Side-chain changes in a minibinder for an Aspergillus CENP-V/GFA protein

The target, a CENP-V/GFA domain-containing protein from Aspergillus, possibly represented by a single domain: MPLSGHCLCKAVTYTVDVDAPLIVGYDHCDDCQRQSGSTYSLVAVVPKDKLTVKGPIKKWSGTGSSGHAVHRLFCSDCGSPIAHDPDAAPEIIALKAGTFDTEIKKNLKPDTEIWTVSKLPFCQEHLEKPFKNMPE

The starting binder, 92 residues long: GYFNFRYFNEAQARRVARRFARELGLPLDESDVKVLLAVLRFLAYSGDADAPPDPDPDPDELKNEYEELFPILMKRYGRYVRRRLRRRRRRR

Modelled complex:
Amino acid sequence: MPLSGHCLCKAVTYTVDVDAPLIVGYDHCDDCQRQSGSTYSLVAVVPKDKLTVKGPIKKWSGTGSSGHAVHRLFCSDCGSPIAHDPDAAPEIIALKAGTFDTEIKKNLKPDTEIWTVSKLPFCQEHLEKPFKNMPE
Amino acid sequence: GYFNFRYFNEAQARRVARRFARELGLPLDESDVKVLLAVLRFLAYSGDADAPPDPDPDPDELKNEYEELFPILMKRYGRYVRRRLRRRRRRR
Repeated sequence: MPLSGHCLCKAVTYTVDVDAPLIVGYDHCDDCQRQSGSTYSLVAVVPKDKLTVKGPIKKWSGTGSSGHAVHRLFCSDCGSPIAHDPDAAPEIIALKAGTFDTEIKKNLKPDTEIWTVSKLPFCQEHLEKPFKNMPE
Repeated sequence: GYFNFRYFNEAQARRVARRFARELGLPLDESDVKVLLAVLRFLAYSGDADAPPDPDPDPDELKNEYEELFPILMKRYGRYVRRRLRRRRRRR
């Protein structure tokens, strides 16, 4: 079944023609904290060419810590962050998993935790070790 | 231990991906391979700076890390590949 989601005001909608994300991760990078307005963002990495977005999507582009551009997508009506799109990995896109439909997002199984060097000190690590919680 | 995806080796990653694709009977095309490698690039540039003790890992260690990750990715991505093959056989 395809994945789907929407922004807070529902004007932006999207579908992904896959059954599940490639990875689901806690992203503690400083830029993700700023984009989300939260202590971290939960991201779901999907093939970019399987993502279809409709509605008033807008993007802002900055330079990431890798030196490559990162494009950050959001609803221009309500401001909901939708995704970040790193040029360093152009075949994928990282969706903000909180924007998935509720039945999809509550059944996600996070399997990675990244940018812990930028993790806020009062925030717990969610996984014992990065990548250790992947299925054997 | 830690997975050390802070380093990316395209040639080695391609060899591992193709080996697992053969073992699982998944006929990956180049676009499929590029998507799988993009996951590794995402992890390499977003890796945990606190984690590995050696920033230049032994090539065999990196190979082992890819060998642990690719079965997971192939299980998830393989459903898409097989659905695409069924669509091609039916033809519109």

The site centers on a hydrophobic patch of strand residues, including target Leu22, Ile23, Val45, Ile92, Ala94 and Ile114. Around it lie target loops bearing Ser65 and Ser66, Ala88 to Glu91, Trp115 and Phe131, and the acidic Asp17, Asp19 and Asp111. The starting binder lays its second helix across the patch, presents arginines from its third helix to those aspartates, and reaches Phe131 with its N-terminal loop. Nothing here was measured: all structures and effects on binding come from a structure prediction model.

At each step, changes are made to the parent sequence, meaning the best design so far, and the variant is compared with it.

1. Ala38→Leu/Arg41→Val underperforms in silico by a wide margin. In the parent sequence, binder Ala38 sits against target Ala89, Glu91 and Ile92, while binder Arg41 only grazes the same loop. The variant cannot be placed reliably. Leucine may be too large for a space that suits a methyl group, though the loss of arginine could also contribute.

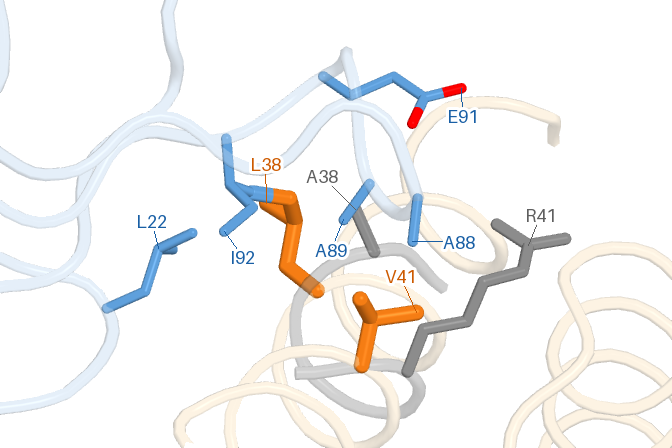
Ala38→Leu/Arg41→Val near target Ala88, Ala89, Glu91 and Ile92, with old side chains gray, new ones orange and target residues blue. Only one of the repeated predictions is pictured each time, with dashes for its possible hydrogen bonds; only those that persist from model to model count as bonds in the text.

2. Phe3→Gln/Arg83→Leu/Arg87→Lys comes out behind in the prediction. Binder Phe3 rests on target Phe131, and the two third-helix arginines form salt bridges, both with target Asp17 and Arg83 also with Asp19. The variant's position is uncertain. Giving up an aromatic contact and a positive charge together is a plausible cause.

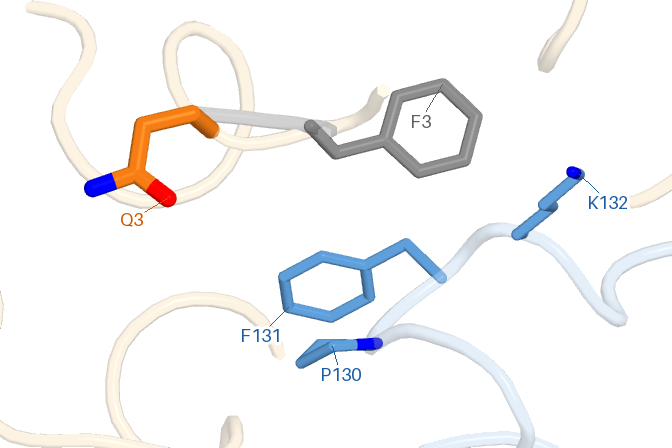
Phe3→Gln beside target Pro130, Phe131 and Lys132, with the variant laid onto the earlier design's pose.

3. Lys34→Arg/Leu43→Val/Asp48→Lys is predicted to diminish binding. In the parent sequence, binder Lys34 lies against target Glu91, Leu43 touches target Ile23 and Phe131, and Asp48 has no stable partner. No dependable arrangement emerges for the variant. Valine is shorter than leucine and less suited to a helix, so it may fill this hydrophobic spot poorly.

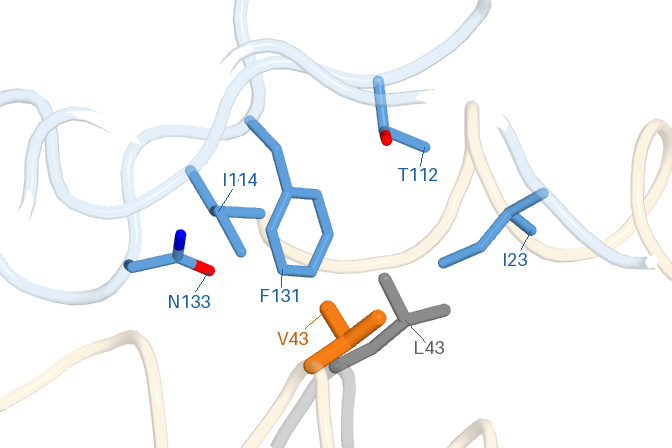
Leu43→Val near target Ile23, Thr112, Ile114 and Phe131.

4. With Ala38→Val/Leu43→Trp, predicted binding is sharply reduced. Both changes add bulk to the contact face of the second helix, one opposite target Ala89 and Ile92, the other opposite target Ile23 and Phe131. The model finds no convincing placement. Either side chain could hold the helix away from the surface.

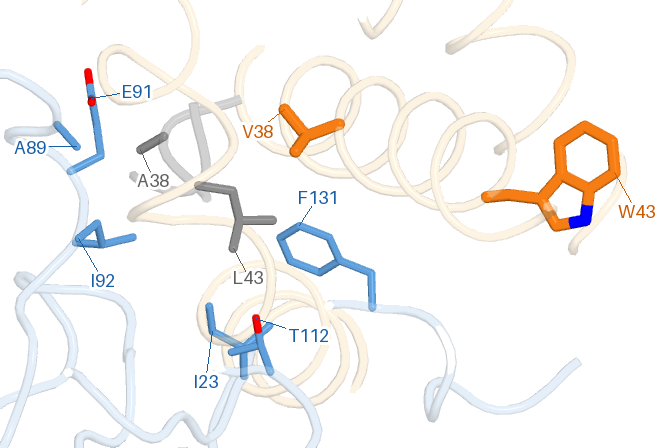
Ala38→Val/Leu43→Trp near target Ile23, Ala89, Ile92 and Phe131, with the variant superimposed on the earlier design's pose.

5. Val35→Lys/Arg76→Met is less likely to bind, by the model. Binder Lys35 keeps valine's contact with target Pro47. Binder Arg76 donates a hydrogen bond to the backbone of target Leu22 and pairs with Asp111; methionine merely leans on target Ile23 and Asp111. The binder shifts, and its Arg41 gains a hydrogen bond to the target Ala88 backbone, but its Tyr80 leaves target Lys50 and its Asp48 approaches the like-charged target Asp30. The lost polar bonds may outweigh the gain.

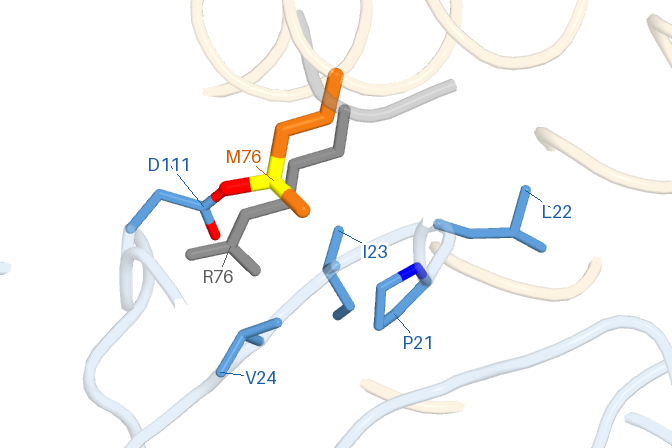
Arg76→Met near target Leu22, Ile23 and Asp111, with the old binder laid onto the new pose.

6. Lys34→Glu/Phe42→Ile underperforms in silico. Binder Glu34 brings a negative charge close to target Glu91. Binder Phe42 spans the central patch, whereas isoleucine keeps target Val45, Ile92 and Ala94 and adds Pro86, but no longer reaches Ile23 or Ile114. The binder moves, making new contacts through its N-terminal loop while its Val35 loses target Pro47. Charge repulsion and poorer coverage of the patch are both reasonable explanations.

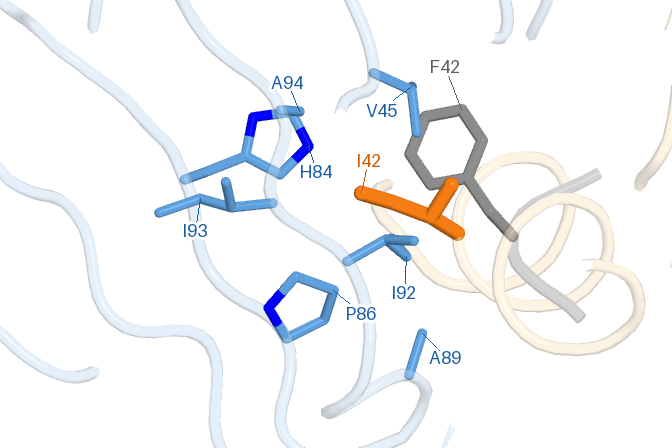
Phe42→Ile among target Val45, Pro86, Ile92 and Ala94.

7. Ala38→Val/Phe42→Tyr/Leu73→Ile comes out far behind in the prediction, and the model cannot settle on a complex. Valine again enlarges binder position 38, and tyrosine adds a hydroxyl to a ring surrounded by nonpolar target side chains, where it may lack a partner. Binder Leu73, in the third helix, only brushes target Leu22 and Ile23 in the parent sequence.

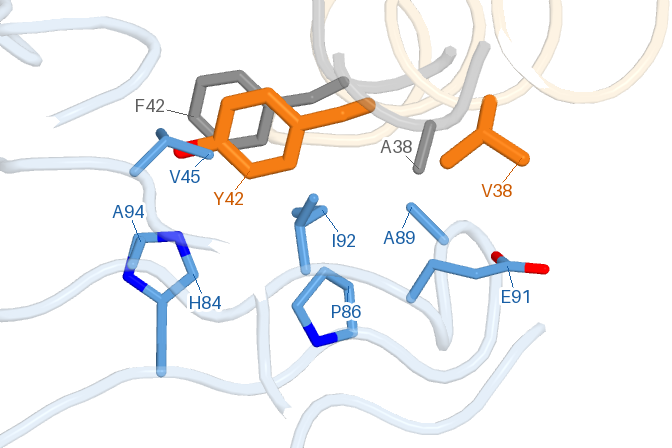
Ala38→Val/Phe42→Tyr near target Val45, His84, Ala89, Ile92 and Ala94.

8. Predicted binding is reduced by Pro52→Asp/Arg76→Lys/Leu85→Arg. Of the three original binder residues, only Arg76 holds the target steadily, at the Leu22 backbone and Asp111. The variant has no reliable placement. Lysine keeps the charge but may not reproduce arginine's hydrogen-bond geometry; the other changes could act through the binder's own fold.

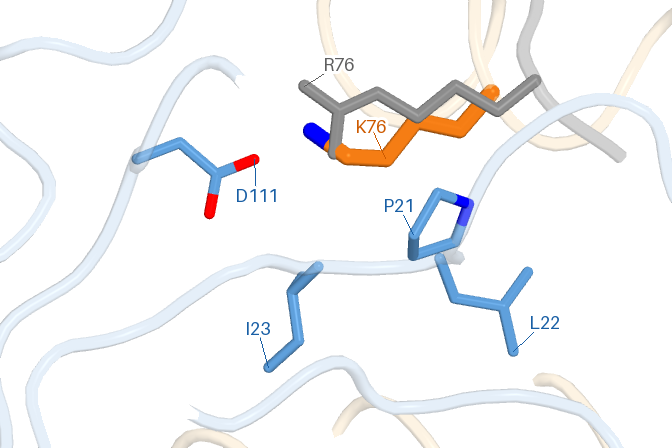
Arg76→Lys near target Leu22, Ile23 and Asp111, with the variant laid onto the earlier design's pose.

9. Gly1→Asp/Asp48→Tyr/Ile72→Glu is much less likely to bind, by the model. Binder Gly1 just skims target Lys129, and neither Asp48, in the loop after the second helix, nor Ile72, in the third helix, has a lasting target contact. The variant's placement is unresolved, and the contacts do not explain so large a drop.

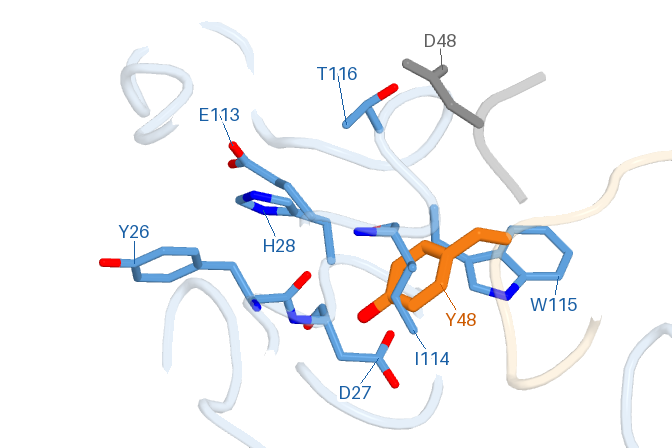
Asp48→Tyr near target Asp27, His28 and Trp115, with the variant overlaid on the earlier design's pose.

10. Ala38→Gln/Leu73→Met is predicted to diminish binding greatly, and no trustworthy complex is obtained. Binder position 73 is at the margin of this interface, but position 38 directly faces target Ala89, Glu91 and Ile92. Leucine, valine and glutamine there have all accompanied large losses. That suggests a limit on size, although none was tried alone.

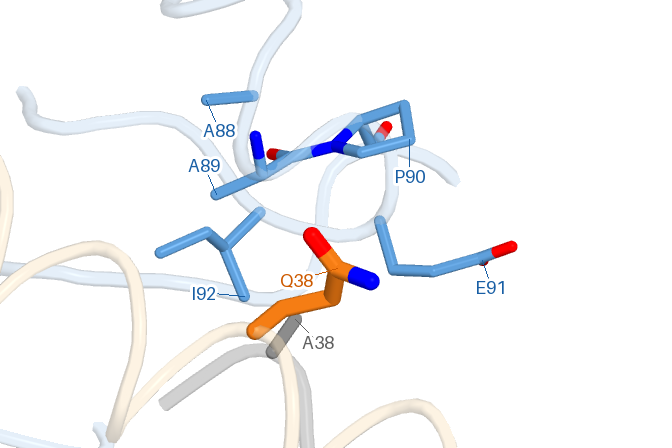
Ala38→Gln against the target segment from Ala88 to Ile92.

11. Val39→Phe/Leu43→Phe/Ile72→Thr falls far behind in the prediction. In the parent sequence, binder Val39 contacts target Leu22 and Ile23, and Leu43, one helical turn along, also meets Ile23. The variant cannot be positioned with confidence. Two neighboring rings may overcrowd this surface, but the result does not say whether either is tolerable separately.

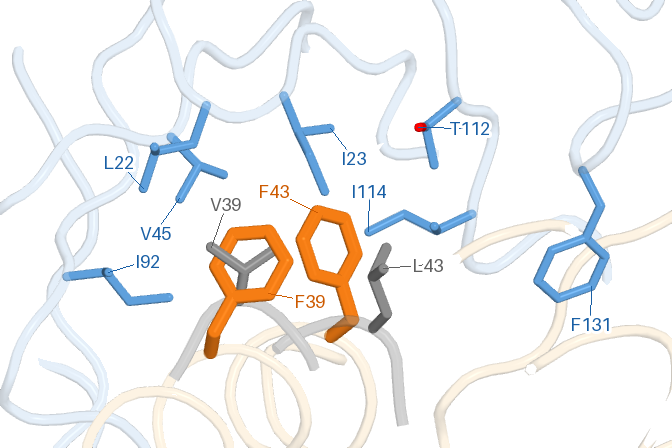
Val39→Phe/Leu43→Phe near target Leu22, Ile23, Ile114 and Phe131.

12. Lys34→Ala/Ala51→Ile/Tyr80→Glu outperforms the parent sequence in silico. Binder Ala34 still touches target Glu91. Binder Ile51 reaches target Trp115 and Val117, where alanine had no steady contact, and Glu80 lies against target Val18, giving up tyrosine's hydrogen bond to Lys50. The binder resettles: its Phe3 leaves target Phe131, its Arg6 meets Trp115, and its Tyr45 and Gly47 form main-chain hydrogen bonds with target Ser65. The added hydrophobic contact and backbone pairing probably help, though no single change can be credited. All three are carried forward.

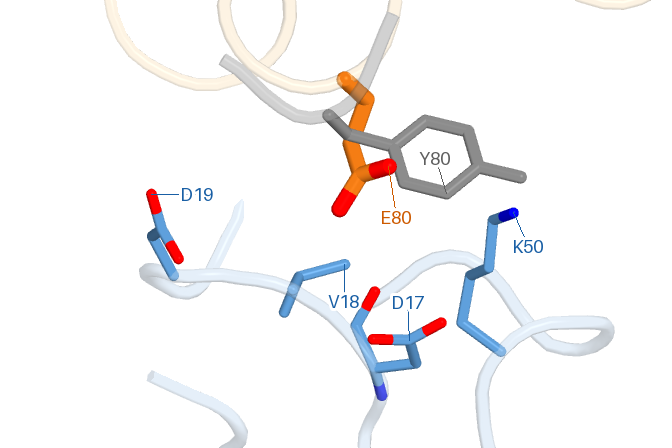
Tyr80→Glu near target Asp17, Val18, Asp19 and Lys50.

13. Leu43→Phe/Arg76→Asn is predicted to boost binding further. Where binder Leu43 touches only target Ile23, phenylalanine also covers Thr112 and Ile114, and its backbone hydrogen-bonds to Trp115. Binder Asn76 gives up the salt bridge to target Asp111 but bonds to the backbone of Pro21 and Leu22, a task that suits a short amide. Binder Val35, Asp48 and Ile72 gain contacts too. Phe43 is thus acceptable here, so the loss in step 11 may reflect its companion changes or the earlier pose. Both changes join the parent sequence.

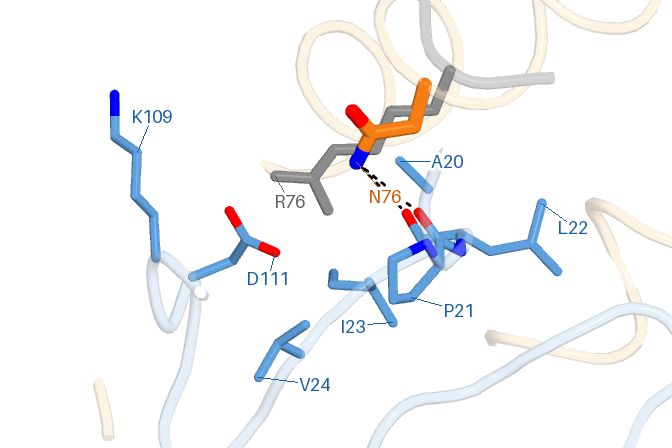
Arg76→Asn beside target Pro21, Leu22, Ile23 and Asp111.

14. Ser46→Thr/Ala49→Pro underperforms badly in silico. Both binder loop positions keep their partners, target Pro86 and Thr63 respectively. However, binder Asp48 loses its contact with target Cys29 and its hydrogen bond to the Asp30 backbone, and binder Phe42 loses target Val43. A new bond from binder Asn76 to target Asp111 does not rescue the design. Branched threonine and rigid proline both restrict the backbone and may distort the loop.

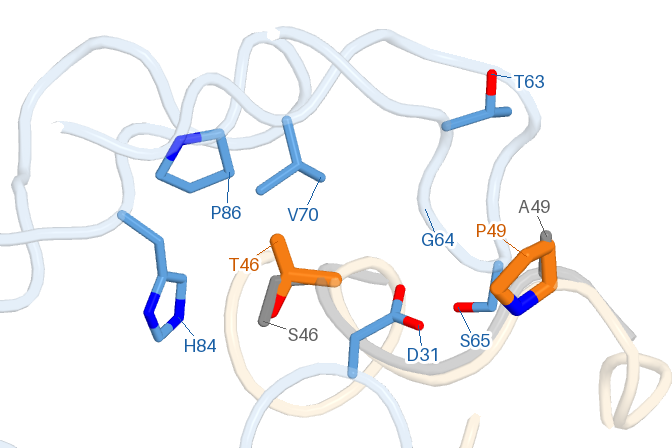
Ser46→Thr/Ala49→Pro near target Thr63, Ser65 and Pro86.

15. With Pro53→Ser/Arg83→Gln, predicted binding is greatly reduced. Binder position 53 remains only marginally in contact, moving from target Ser66 to Ser65. Binder Gln83 replaces the salt bridge to target Asp19 with a neutral hydrogen bond. The binder shifts, and its Asn4 comes away from target Thr116. The lost charge pairing may matter, as in step 2, but removing proline could also loosen the loop.

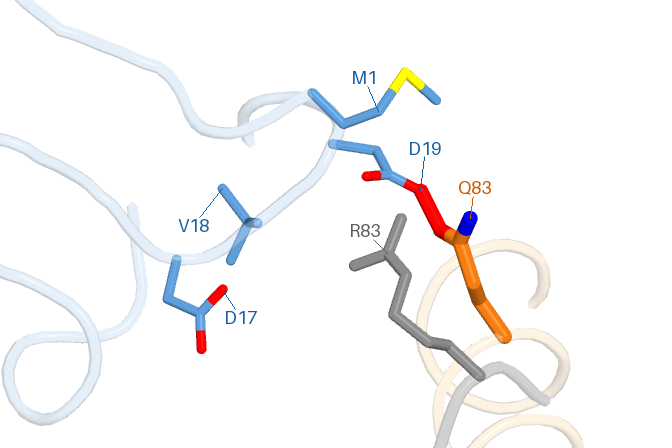
Arg83→Gln near target Asp17, Val18 and Asp19.

16. Tyr2→Val/Glu65→Met leaves predicted binding essentially unchanged. Binder Tyr2 rests on target Leu127 and Lys129, whereas valine has no steady partner; binder position 65 stays clear of the target with either residue. Binder Phe3 picks up target Ile114, and Leu73 loses target Leu22. The tyrosine contacts appear dispensable, but the parent sequence is kept.

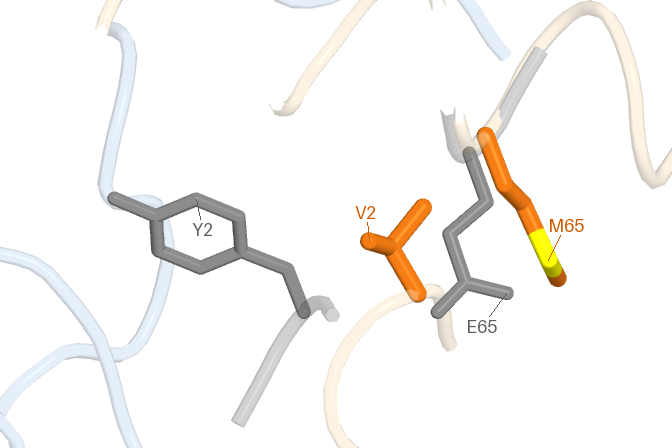
Tyr2→Val/Glu65→Met, with the old binder laid onto the new pose and no target residue close enough to be drawn.

17. Phe43→Leu/Ile51→Ala/Leu73→Ile comes out behind in the prediction. Binder Leu43 retains only target Ile114, without the backbone bond to Trp115. Binder Ala51 keeps target Trp115 but loses Val117, and Ile73 hardly reaches target Leu22 and Ile23, on which leucine now rests. Binder Asn4 also releases target Thr116. Hydrophobic contact thins at all three changed positions, which probably accounts for the decline.

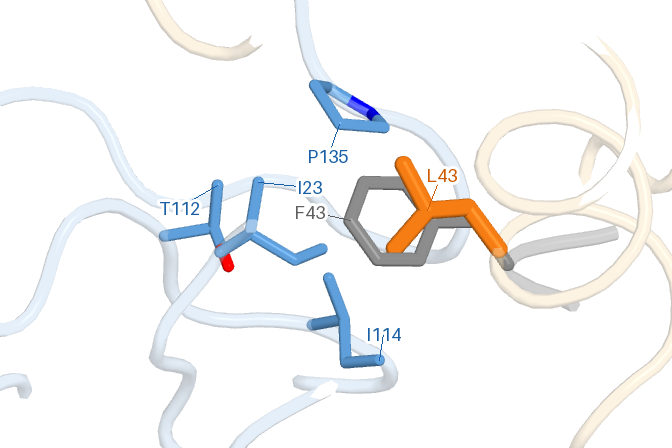
Phe43→Leu near target Ile23, Thr112 and Ile114.

18. Arg6→Tyr/Gly47→Asp/Leu73→Tyr is far less likely to bind, by the model. Binder Tyr6 loses arginine's contacts with target Trp115 and Val117, and Tyr73 keeps target Ile23 but not Leu22. Binder Asp47 touches target Val70 and hydrogen-bonds to His84, yet brings its charge close to Asp27. Glycine's main-chain bond to target Ser65 disappears, although binder Ser46 forms one instead, and binder Asn4 again leaves target Thr116. Charge repulsion and lost packing may both contribute.

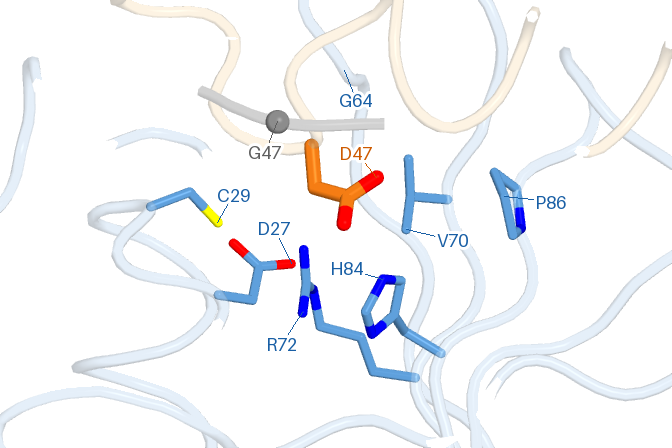
Gly47→Asp among target Asp27, Val70 and His84.

19. Predicted binding is about the same with Tyr2→Val/Asn4→Gly. Binder Val2 touches target Glu113 in place of Leu127 and Lys129, and binder Glu68 picks up target Phe131. Binder Gly4 forfeits asparagine's hydrogen bonds to target Trp115 and Thr116 at no evident net cost, so their loss is unlikely to be the main explanation for steps 15, 17 and 18. The parent sequence stays.

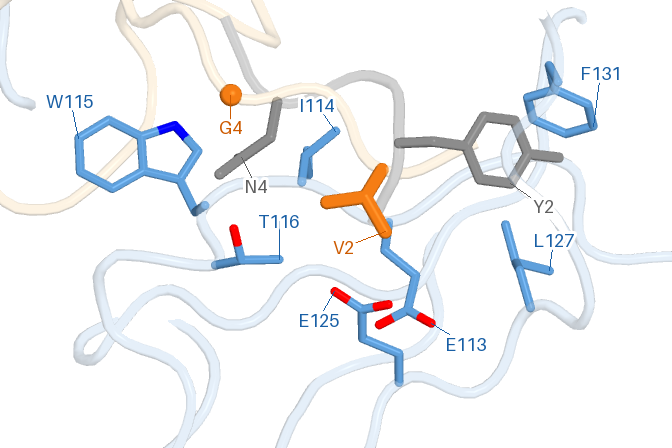
Tyr2→Val/Asn4→Gly near target Glu113, Trp115, Thr116 and Leu127.

The best design is the product of step 13, carrying Lys34→Ala/Leu43→Phe/Ala51→Ile/Arg76→Asn/Tyr80→Glu. It far outperforms the starting binder in silico, and its interface is predicted with confidence.

Its sequence: GYFNFRYFNEAQARRVARRFARELGLPLDESDVAVLLAVLRFFAYSGDADIPPDPDPDPDELKNEYEELFPILMKNYGREVRRRLRRRRRRR

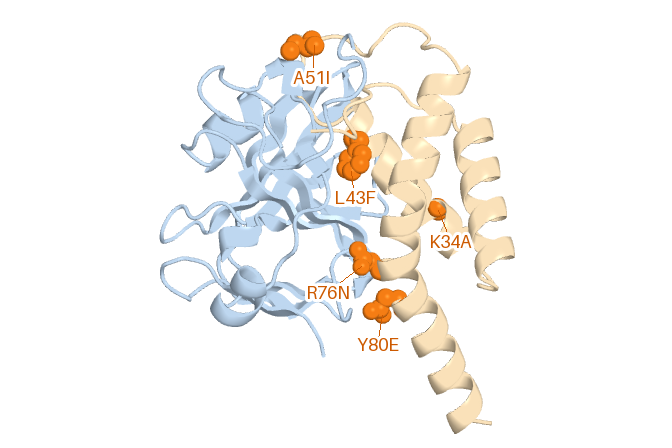
The final complex, with the target pale blue, the binder pale orange and side chains that differ from the start as orange spheres.

Because the changes came in groups, the preferences at individual positions are inferences. The predictions favor a second helix that fits the target's hydrophobic patch closely: phenylalanine at binder position 42 over target Val45, Ile92 and Ala94, another at 43 over Ile23, Thr112 and Ile114, and compact Ala38 and Val39 beside them. In the following loop they favor Ser46, Gly47 and Ala49, with main-chain bonds to target Ser65, and a hydrophobic residue such as Ile51 against target Trp115 and Val117. From the third helix they favor Leu73 on target Leu22 and Ile23, an amide at 76 for the backbone of target Pro21 and Leu22, and a positive charge at 83 opposite target Asp19. Binder positions 2 and 4 appear tolerant. The predictions argue against added bulk at binder positions 38 and 39, isoleucine or tyrosine at 42, stiffening the loop at 46 and 49, and acidic side chains at 34 or 47, where they meet target Glu91 and Asp27.